The target was an antibiotic biosynthesis monooxygenase from Hyphomicrobiales.

Target sequence: MIYVIATVHIHPGKRADFLEAARSVIAHTVKEEGCLSYDLTSSITEPNAFVFVERWASRDALAAHFDTPHLQEWRRVSADYVVDRKVEVIHPEKVEDL

Starting antibody Fv, with heavy (HC) and light (LC) chains each numbered sequentially: VH: QVQLQQPGAELVKPGASVKLSCKASGYNFTKYAINWVKQRPGQGLEWIGNVQPKNGEANYNEKFKNKATLTVDTSSSTAYMQLSSLTSDDSAFYYCVRSYSMVLEYWGQGTLVTVSA VL: EIVMTQAAPSVPVTPGESVSISCRSSKSFLADFFDYGLNWFLQRPGQSPQLLIYRASNRHSGVPDRFSGSGSETAFTLRTSRVEAEDVGVYYCMQSEQVPKTFGSGTKLELK

Predicted starting complex, target first:
């Protein structure tokens, strides 16, 4: 099981367009085998900053995700909205419930 | 070891169709996309599209969307590309390629398609 | 679509030389932790292409460490030190940032 943290900054004024495209990719991604969760959050202090918080069953599941039509369409459409992106793949040593 | 087995050659007539095969072995066929790449002799490479074996979903290069149809048969671990309405411009090597995270890692040997009257 | 340009169609070499092959994209790639979606392939005579470098700078398994990739945004370079006879062939760059995936026109590495 791995986490992915994808931090995205968008162009001012593109928030509504970005969120519309994001809803589409989320709706398709949650149906993929090995997608455990796929959530988009927004910063309350930076209105143009967003974070995808993702959990995948394996690195292989994430690799298959990158070859899907819905992710490729997302990358095409979002290129006009995104200023920059930082994607981190986290291989946790342990996940504890408190 | 990952293997993508393709027939060496196909001789076809103008106006006909051909269905090229790519038999995968050495891995779980349903976990990885199969891409197809065209190379005319002495020329560069063109990406045609890919297909997800799990559900049959395909992405096409717009240039090829009316030329190529990508399919899979998961029971035989085989990907197919049908090329329609063949002309001499379709004479080329056609490679199937397994991708991982958008990276084209493992290539078949290619099939030489020759369109000749 | 993103156009990939390899300005040099061929590069003559002597075994033991160090060489660089350039590739430029028509659009700037987004920099992230996965690096740029820029890949390098070698096609030896009579063979299918072989992956050398993925995501701009990562050597694929089994690729000799004399091969390295670098670059950012629109300009990328493949370098090989101490060229060997088996390194002759055509080198292609390819972008995997966006569909359609597109290749450069190739740079042939030739023995003098």
């Amino acid at each position: 099981m791995i986490y992915v943290i994808a931090t995205v900054h968008i162009h001012p004024g593109k928030r509504a367009d970005f969120l519309e495209a994001a809803r589409s990719v989320i709706a398709h991604t949650v149906k993929e085998e090995g997608c455990l969760s796929y959530d988009l959050t927004s910063s309350i202090t930076e209105p143009n900053a967003f974070v995808f918080v993702e959990r995948w069953a394996s690195r292989d599941a994430l690799a298959a995700h990158f070859d899907t039509p819905h992710l490729q369409e997302w990358r095409r459409v979002s290129a006009d909205y995104v200023v920059d992106r930082k994607v981190e793949v986290i291989h946790p040593e342990k996940v504890e419930d408190l | 070891q990952v293997q993508l087995q393709q027939p060496g050659a196909e001789l076809v007539k103008p106006g006909a169709s051909v269905k090229l095969s790519c038999k995968a072995s050495g891995y779980n066929f349903t976990k990885y996309a199969i891409n197809w790449v065209k190379q005319r002799p002495g020329q560069g490479l063109e990406w045609i599209g890919n297909v997800q074996p799990k559900n049959g979903e395909a992405n096409y290069n717009e240039k090829f969307k009316n030329k190529a149809t990508l399919t899979v048969d998961t029971s035989s671990s085989t990907a197919y590309m049908q090329l329609s309405s063949l002309t001499s411009d379709d004479s080329a090597f056609y490679y199937c390629v397994r991708s991982y995270s958008m990276v084209l890692e493992y290539w078949g040997q290619g099939t030489l398609v020759t369109v000749s009257a | 679509e993103i156009v990939m340009t390899q300005a040099a169609p061929s590069v003559p070499v002597t075994p033991g030389e160090s060489v660089s092959i350039s590739c430029r994209s028509s659009k700037s790639f987004l920099a992230d932790f996965f690096d740029y979606g820029l890949n390098w392939f070698l096609q030896r005579p009579g063979q299918s292409p072989q992956l050398l470098i993925y995501r701009a700078s990562n050597r694929h398994s089994g690729v000799p460490d004399r091969f390295s990739g670098s670059g950012s945004e629109t300009a990328f370079t493949l370098r090989t030190s101490r060229v060997e006879a088996e390194d002759v062939g055509v080198y292609y760059c390819m972008q995997s940032e966006q569909v359609p995936k597109t290749f450069g026109s190739g740079t042939k590495l030739e023995l003098k």

All structures and binding effects described here were predicted by computation, and none was measured.

## Mutant 1

The HC Tyr100Val + LC Phe34Leu mutant had a far lower predicted affinity than the parent sequence. HC Tyr100, in CDR-H3, had donated or accepted a hydrogen bond at target Asp60 and lain against Asp60 and Ala63, while LC Phe34, in CDR-L1, had touched target Phe66, Val87 and Val89. The mutant gave no reliable binding geometry. Smaller aliphatic groups probably could not replace the rings, although either mutation might have been responsible.

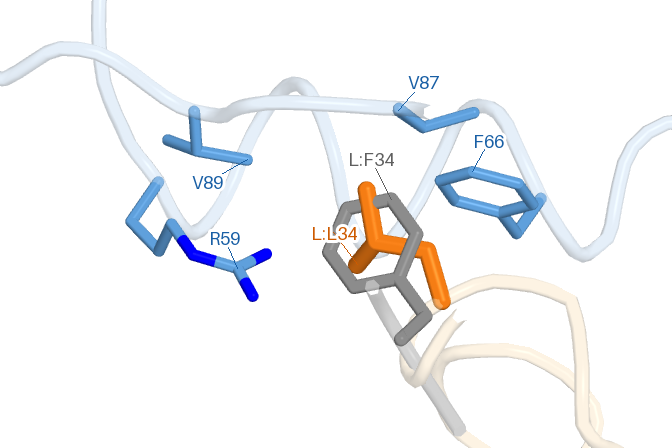
LC Phe34Leu is shown with target Phe66, Val87 and Val89, with the old side chain gray, the new one orange and target residues blue. Here and below, any dashes link polar atoms that lie close in one sampled model; the description keeps to bonds found in a majority of the models.

## Mutant 2

For HC Ser99His + LC Leu30Trp, the prediction was a steep fall in binding. In the parent, HC Ser99 was hydrogen-bonded to target Asp67, and LC Leu30 rested against target Arg85. Both replacements added considerable bulk, so crowding was plausible, but the complex was too uncertain to locate any clash.

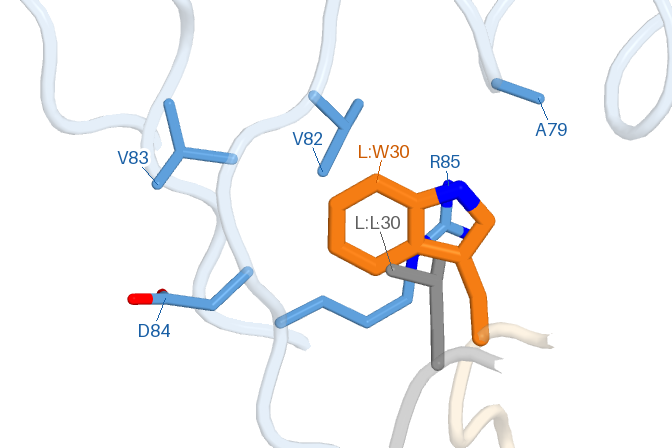
LC Leu30Trp is shown with target Val82, Val83 and Arg85.

## Mutant 3

HC Tyr100Lys + LC Phe33Ile looked like a large step backward in the models, which yielded no dependable complex. LC Phe33 had only grazed target Val87, so suspicion fell more on HC Tyr100. Lysine might in principle pair with target Asp60, but it lacks a flat ring to cover Ala63.

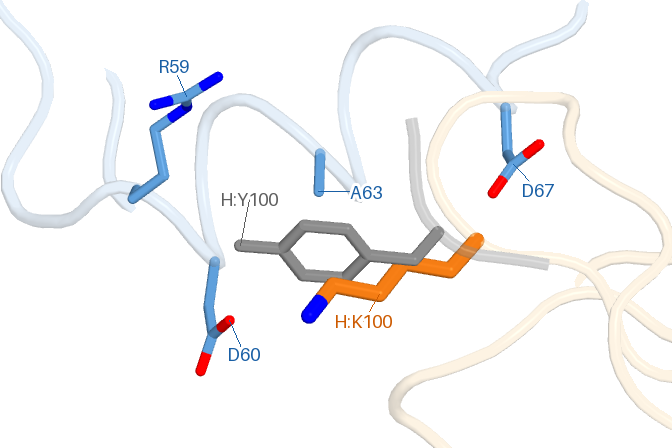
HC Tyr100Lys is shown with target Asp60, Ala63 and Asp67.

## Mutant 4

The computed affinity of HC Ala33Lys + HC Tyr100Arg fell far below that of the parent. HC Ala33, in CDR-H1, had sat against target Asp67, and HC Tyr100 against Asp60. Although each new cation replaced a neighbor of an acid, no credible binding mode emerged. Complementary charge apparently could not make up for the altered shapes.

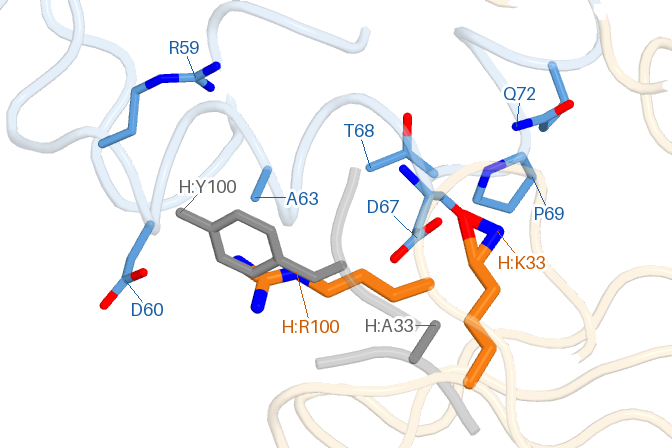
HC Tyr100Arg and HC Ala33Lys are shown with target Asp60, Ala63 and Asp67.

## Mutant 5

With LC Ala31Glu, predicted binding was essentially flat. Alanine had only brushed target Arg85, and glutamate did the same without forming a salt bridge. Elsewhere, HC Met102 gained a contact with target Gln72. A charge at the rim probably remained solvated and contributed little, and the mutation was not retained.

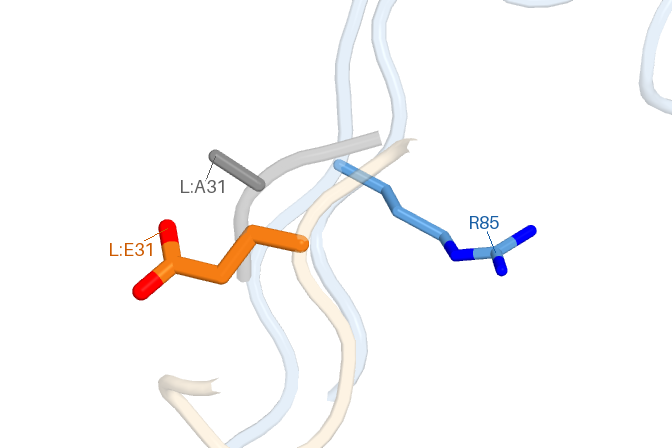
LC Ala31Glu is shown with target Arg85.

## Mutant 6

HC Tyr100His + LC Val99Ala appeared to be a severe setback in the calculations, and the antibody could not be placed with confidence. Histidine is aromatic and polar, but it may have been too short to reach target Asp60 as tyrosine had. Alanine also trimmed the CDR-L3 side chain that had touched target Gln72, so the loss could not be assigned to one site.

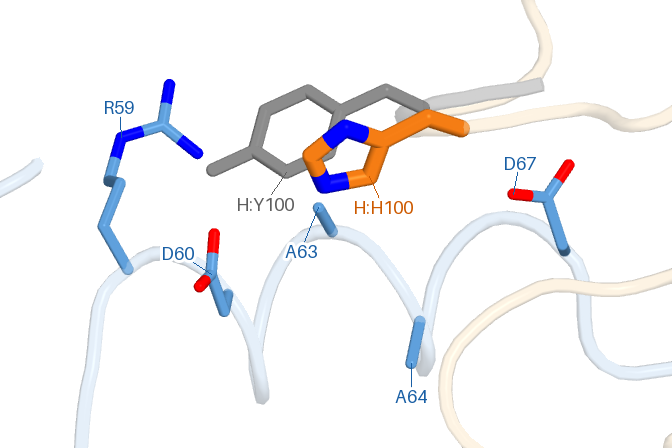
HC Tyr100His is shown with target Asp60, Ala63 and Ala64.

## Mutant 7

HC Ala33Thr + HC Tyr100Arg was predicted to bind much more weakly than the parent. Threonine was a milder change beside target Asp67 than lysine had been, yet again no trustworthy complex resulted. The shared loss of HC Tyr100 and its contacts with target Asp60 and Ala63 was the simplest explanation, though HC position 33 might also have tolerated nothing larger than alanine.

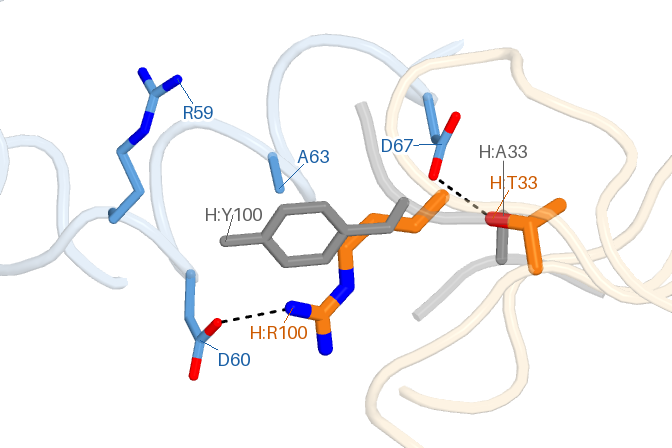
HC Tyr100Arg and HC Ala33Thr are shown with target Asp60, Ala63 and Asp67.

## Mutant 8

For LC Gly37Phe, computed binding rose. Glycine at this CDR-L1 position had made no consistent contact, whereas the new ring lay against Arg75 on a target helix. An aromatic face suits both the aliphatic stem and the guanidinium group of arginine, and filling unused space probably outweighed the loss of contact between LC Phe34 and target Val87. This mutant became the parent sequence.

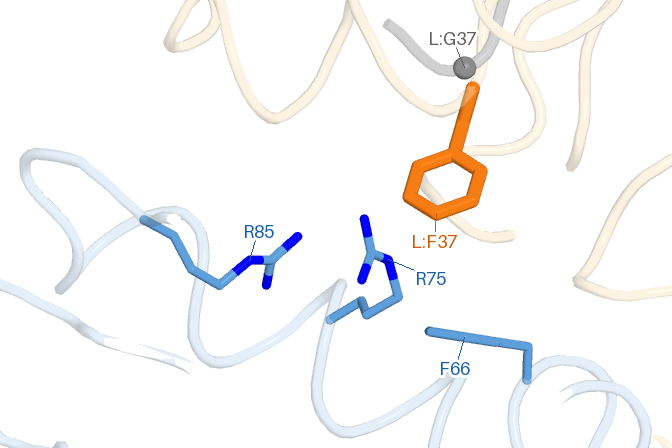
LC Gly37Phe is shown with target Phe66, Arg75 and Arg85.

## Mutant 9

HC Met102Leu looked like an even trade in the models. Methionine, in CDR-H3, had touched target Phe66 and Arg75 and made a backbone hydrogen bond to Asp67. Leucine lay against Phe66 and Asp67, without that bond or the Arg75 contact.

Nearby, LC Lys101 gained a salt bridge to target Asp67, while HC Gln52 lost its hydrogen bond to the Asp67 backbone and HC Ser101 left target Ala63. These shifts seemed to cancel, and the parent was kept.

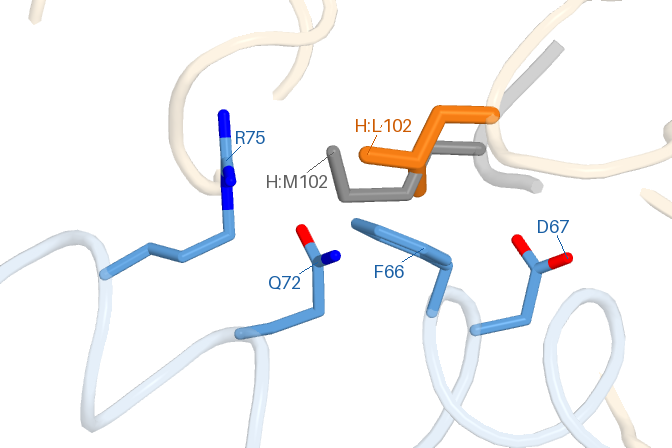
HC Met102Leu is shown with target Phe66, Asp67 and Arg75.

## Mutant 10

The HC Ser99Asp + LC Asp32Glu mutant had a sharply reduced predicted affinity and no well-defined bound position. LC Asp32 had merely skirted target Arg85 and Lys86, and glutamate preserved its charge. The likelier cause was at HC position 99, where a hydroxyl bonded to target Asp67 gave way to a carboxylate that would be expected to repel it.

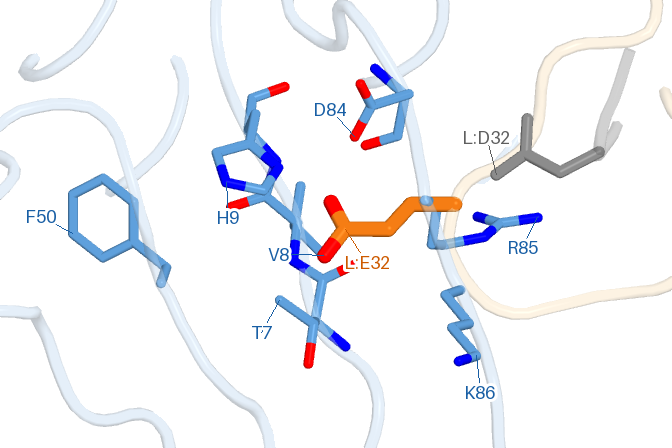
LC Asp32Glu, laid onto the earlier design's pose, is shown with target Asp84, Arg85 and Lys86.

## Mutant 11

For LC Phe33Tyr, the calculations showed little change in binding. Phenylalanine had rested on target Arg85 in the current parent, while tyrosine only glanced off Val87. The added hydroxyl found no hydrogen-bond partner on this strand, and the parent stayed as it was.

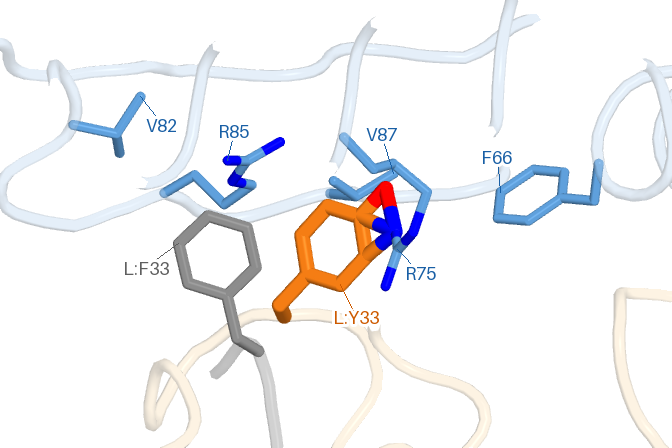
LC Phe33Tyr is shown with target Arg85 and Val87.

## Mutant 12

HC Ser101Ile looked like a step backward in predicted binding. Serine, in CDR-H3, had formed a hydrogen bond with target Arg59 and touched Ala63 and Phe66. Isoleucine kept the nonpolar contacts but could not make the bond, and neighboring HC Tyr100 no longer lay against target Asp60. The larger, branched side chain may have nudged the loop out of position.

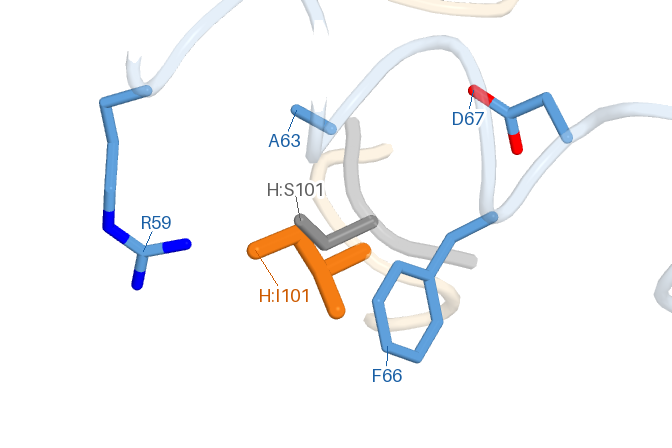
HC Ser101Ile is shown with target Arg59, Ala63 and Phe66.

## Mutant 13

The modelled affinity of HC Ser101Asp + LC Tyr36Asn was about that of the parent. Aspartate turned the hydrogen bond with target Arg59 into a salt bridge and still touched Ala63, though not Phe66. Neither residue at LC position 36 made a lasting contact.

LC Lys101 gained a salt bridge to target Asp67, but LC Glu97 lost one to Arg85. HC position 101 thus seemed to accept a compact polar group, without a net gain from this pair. Neither mutation was retained.

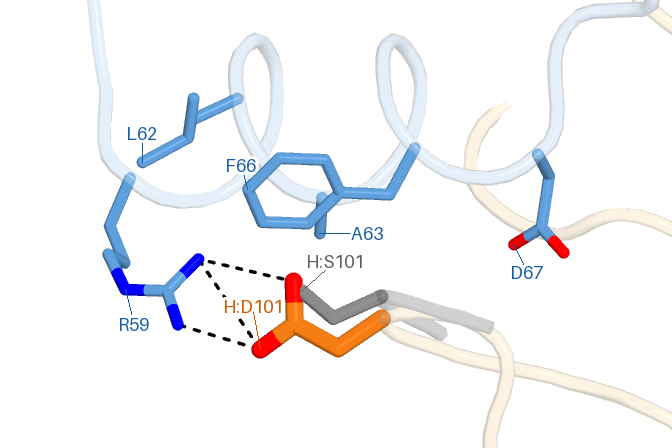
HC Ser101Asp is shown with target Arg59, Ala63 and Phe66.

## Mutant 14

With HC Ser99Met, predicted binding went down. Methionine touched target Asp67 but gave up the hydrogen bond that serine had made to it. HC Ala33 also lost contact with Asp67, and HC Ser101 lost its bond to target Arg59. Taken with the histidine and aspartate mutants, this single mutation suggested that the site needed a small, neutral hydrogen-bond donor.

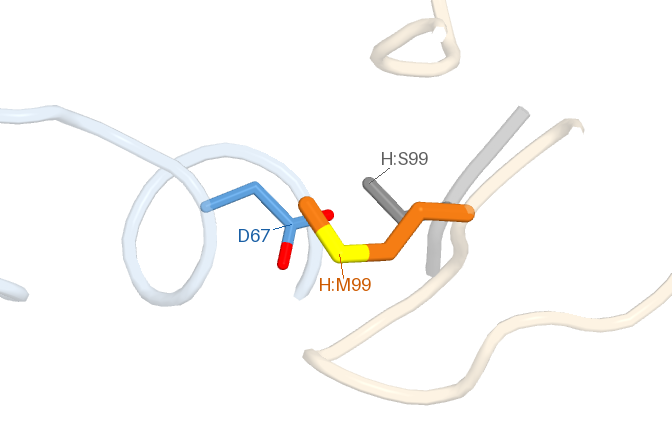
HC Ser99Met is shown with target Asp67.

## Mutant 15

HC Tyr100Lys + LC Phe37Leu appeared far inferior to the parent in the models, which did not settle on a complex. The mutations removed both the tyrosine that had engaged target Asp60 and Ala63 and the ring recently placed against target Arg75. Since every earlier mutant lacking HC Tyr100 had behaved similarly, the result said little about leucine at LC position 37.

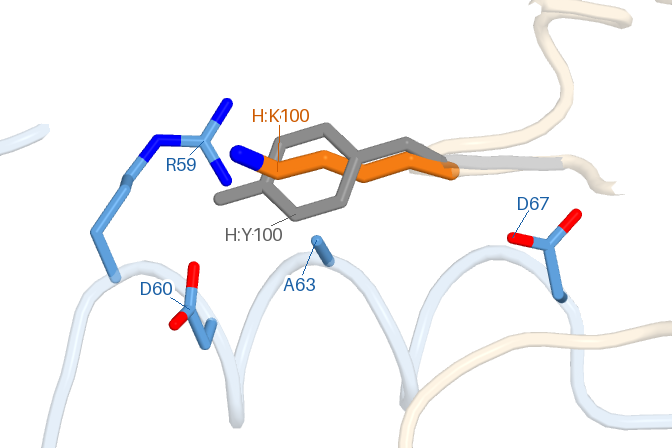
HC Tyr100Lys, laid onto the earlier design's pose, is shown with target Asp60, Ala63 and Asp67.

## Mutant 16

LC Leu30Gln + LC Val99Ile had a higher predicted affinity than the parent. LC Leu30 had rested on target Val82, whereas glutamine formed a hydrogen bond with the backbone of Val83, a suitable role for an amide beside a strand. Isoleucine kept valine's contact with target Gln72 and reached Arg76, a helical turn farther along.

HC Glu57 also gained hydrogen bonds to the side chain and backbone of target His70. In exchange, HC Ser101 lost its bond to target Arg59, and the salt bridges from LC Lys27 to target Asp80 and LC Glu97 to target Arg85 disappeared. Neither mutation could be credited alone, and both entered the parent sequence.

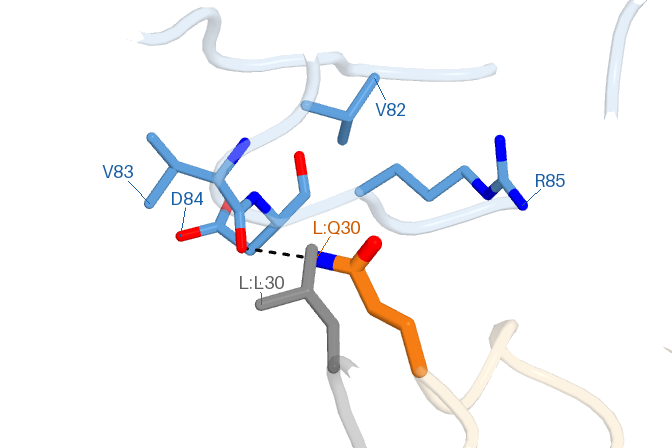
LC Leu30Gln is shown with target Val82, Val83 and Arg85.

## Mutant 17

For HC Met102Leu + LC Phe33Tyr, the prediction was stronger binding. Leucine preserved the Phe66 contact and the backbone hydrogen bond to target Asp67, while exchanging Arg75 for Gln72. Tyrosine shifted the LC ring's contacts from target Lys86 and Val87 to Val87 and Glu88. HC Asn50 gained a hydrogen bond to target Gln72 and HC Lys54 came against target Glu33, while HC Gln52 left target Pro69.

Each mutation had been neutral alone in an earlier parent. The gain might therefore have depended on their combination or on the intervening LC changes, and the contacts did not distinguish these possibilities. Both were retained.

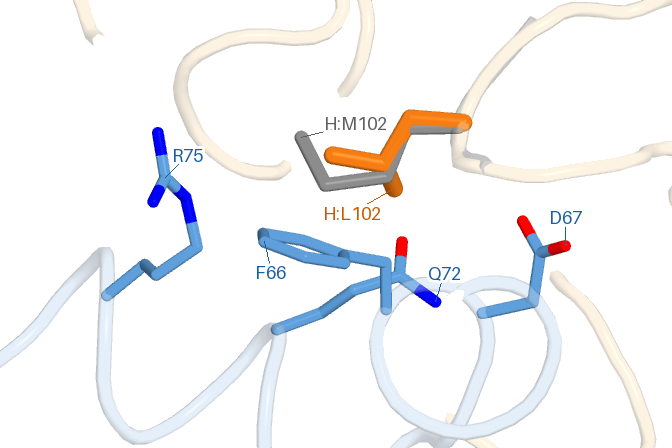
HC Met102Leu is shown with target Phe66, Asp67, Gln72 and Arg75.

## The final design and the target's preferences

Mutant 17 was the best design overall, with a confidently modelled interface and much stronger predicted binding than the starting antibody. It carried HC Met102Leu + LC Leu30Gln + LC Phe33Tyr + LC Gly37Phe + LC Val99Ile.

Final sequence: VH: QVQLQQPGAELVKPGASVKLSCKASGYNFTKYAINWVKQRPGQGLEWIGNVQPKNGEANYNEKFKNKATLTVDTSSSTAYMQLSSLTSDDSAFYYCVRSYSLVLEYWGQGTLVTVSA VL: EIVMTQAAPSVPVTPGESVSISCRSSKSFQADYFDYFLNWFLQRPGQSPQLLIYRASNRHSGVPDRFSGSGSETAFTLRTSRVEAEDVGVYYCMQSEQIPKTFGSGTKLELK

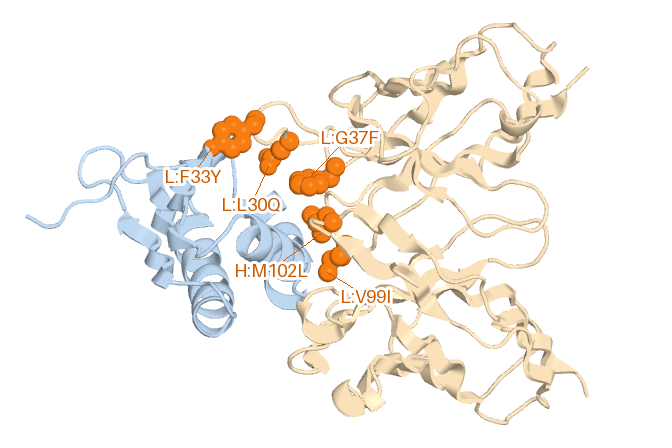
The whole final complex is shown with the target pale blue, the binder pale orange and the side chains that differ from the start as orange spheres.

The predictions favored an interface centered on target Asp67, which received hydrogen bonds from HC Ser99 and the backbone of HC residues 100 to 102, with the small HC Ala33 alongside. They favored tyrosine at HC position 100 for target Asp60 and Ala63, although it was never replaced in isolation, and a compact polar residue at HC position 101.

Nonpolar groups were preferred around target Phe66, where HC Leu102 and the ring of LC Phe37 finally lay. LC Ile99 covered target Gln72 and Arg76, and LC Tyr33 covered Val87 and Glu88. Polar partners completed the site: HC Lys54 for target Glu33, HC Glu57 for His70, HC Asn59 for the Pro69 backbone, HC Asn50 and LC Lys101 for Gln72, and LC Glu97 for Arg75. The bond made by LC Gln30 was not evident in the final model, leaving its role less certain.

The predictions argued against replacing HC Tyr100, adding bulk or negative charge beside target Asp67, and putting a branched hydrophobic group at HC position 101. New charges near target arginines brought no net benefit. What they favored was leaving the CDR-H3 hydrogen bonds to Asp67 intact while filling the space around them with closely fitting side chains.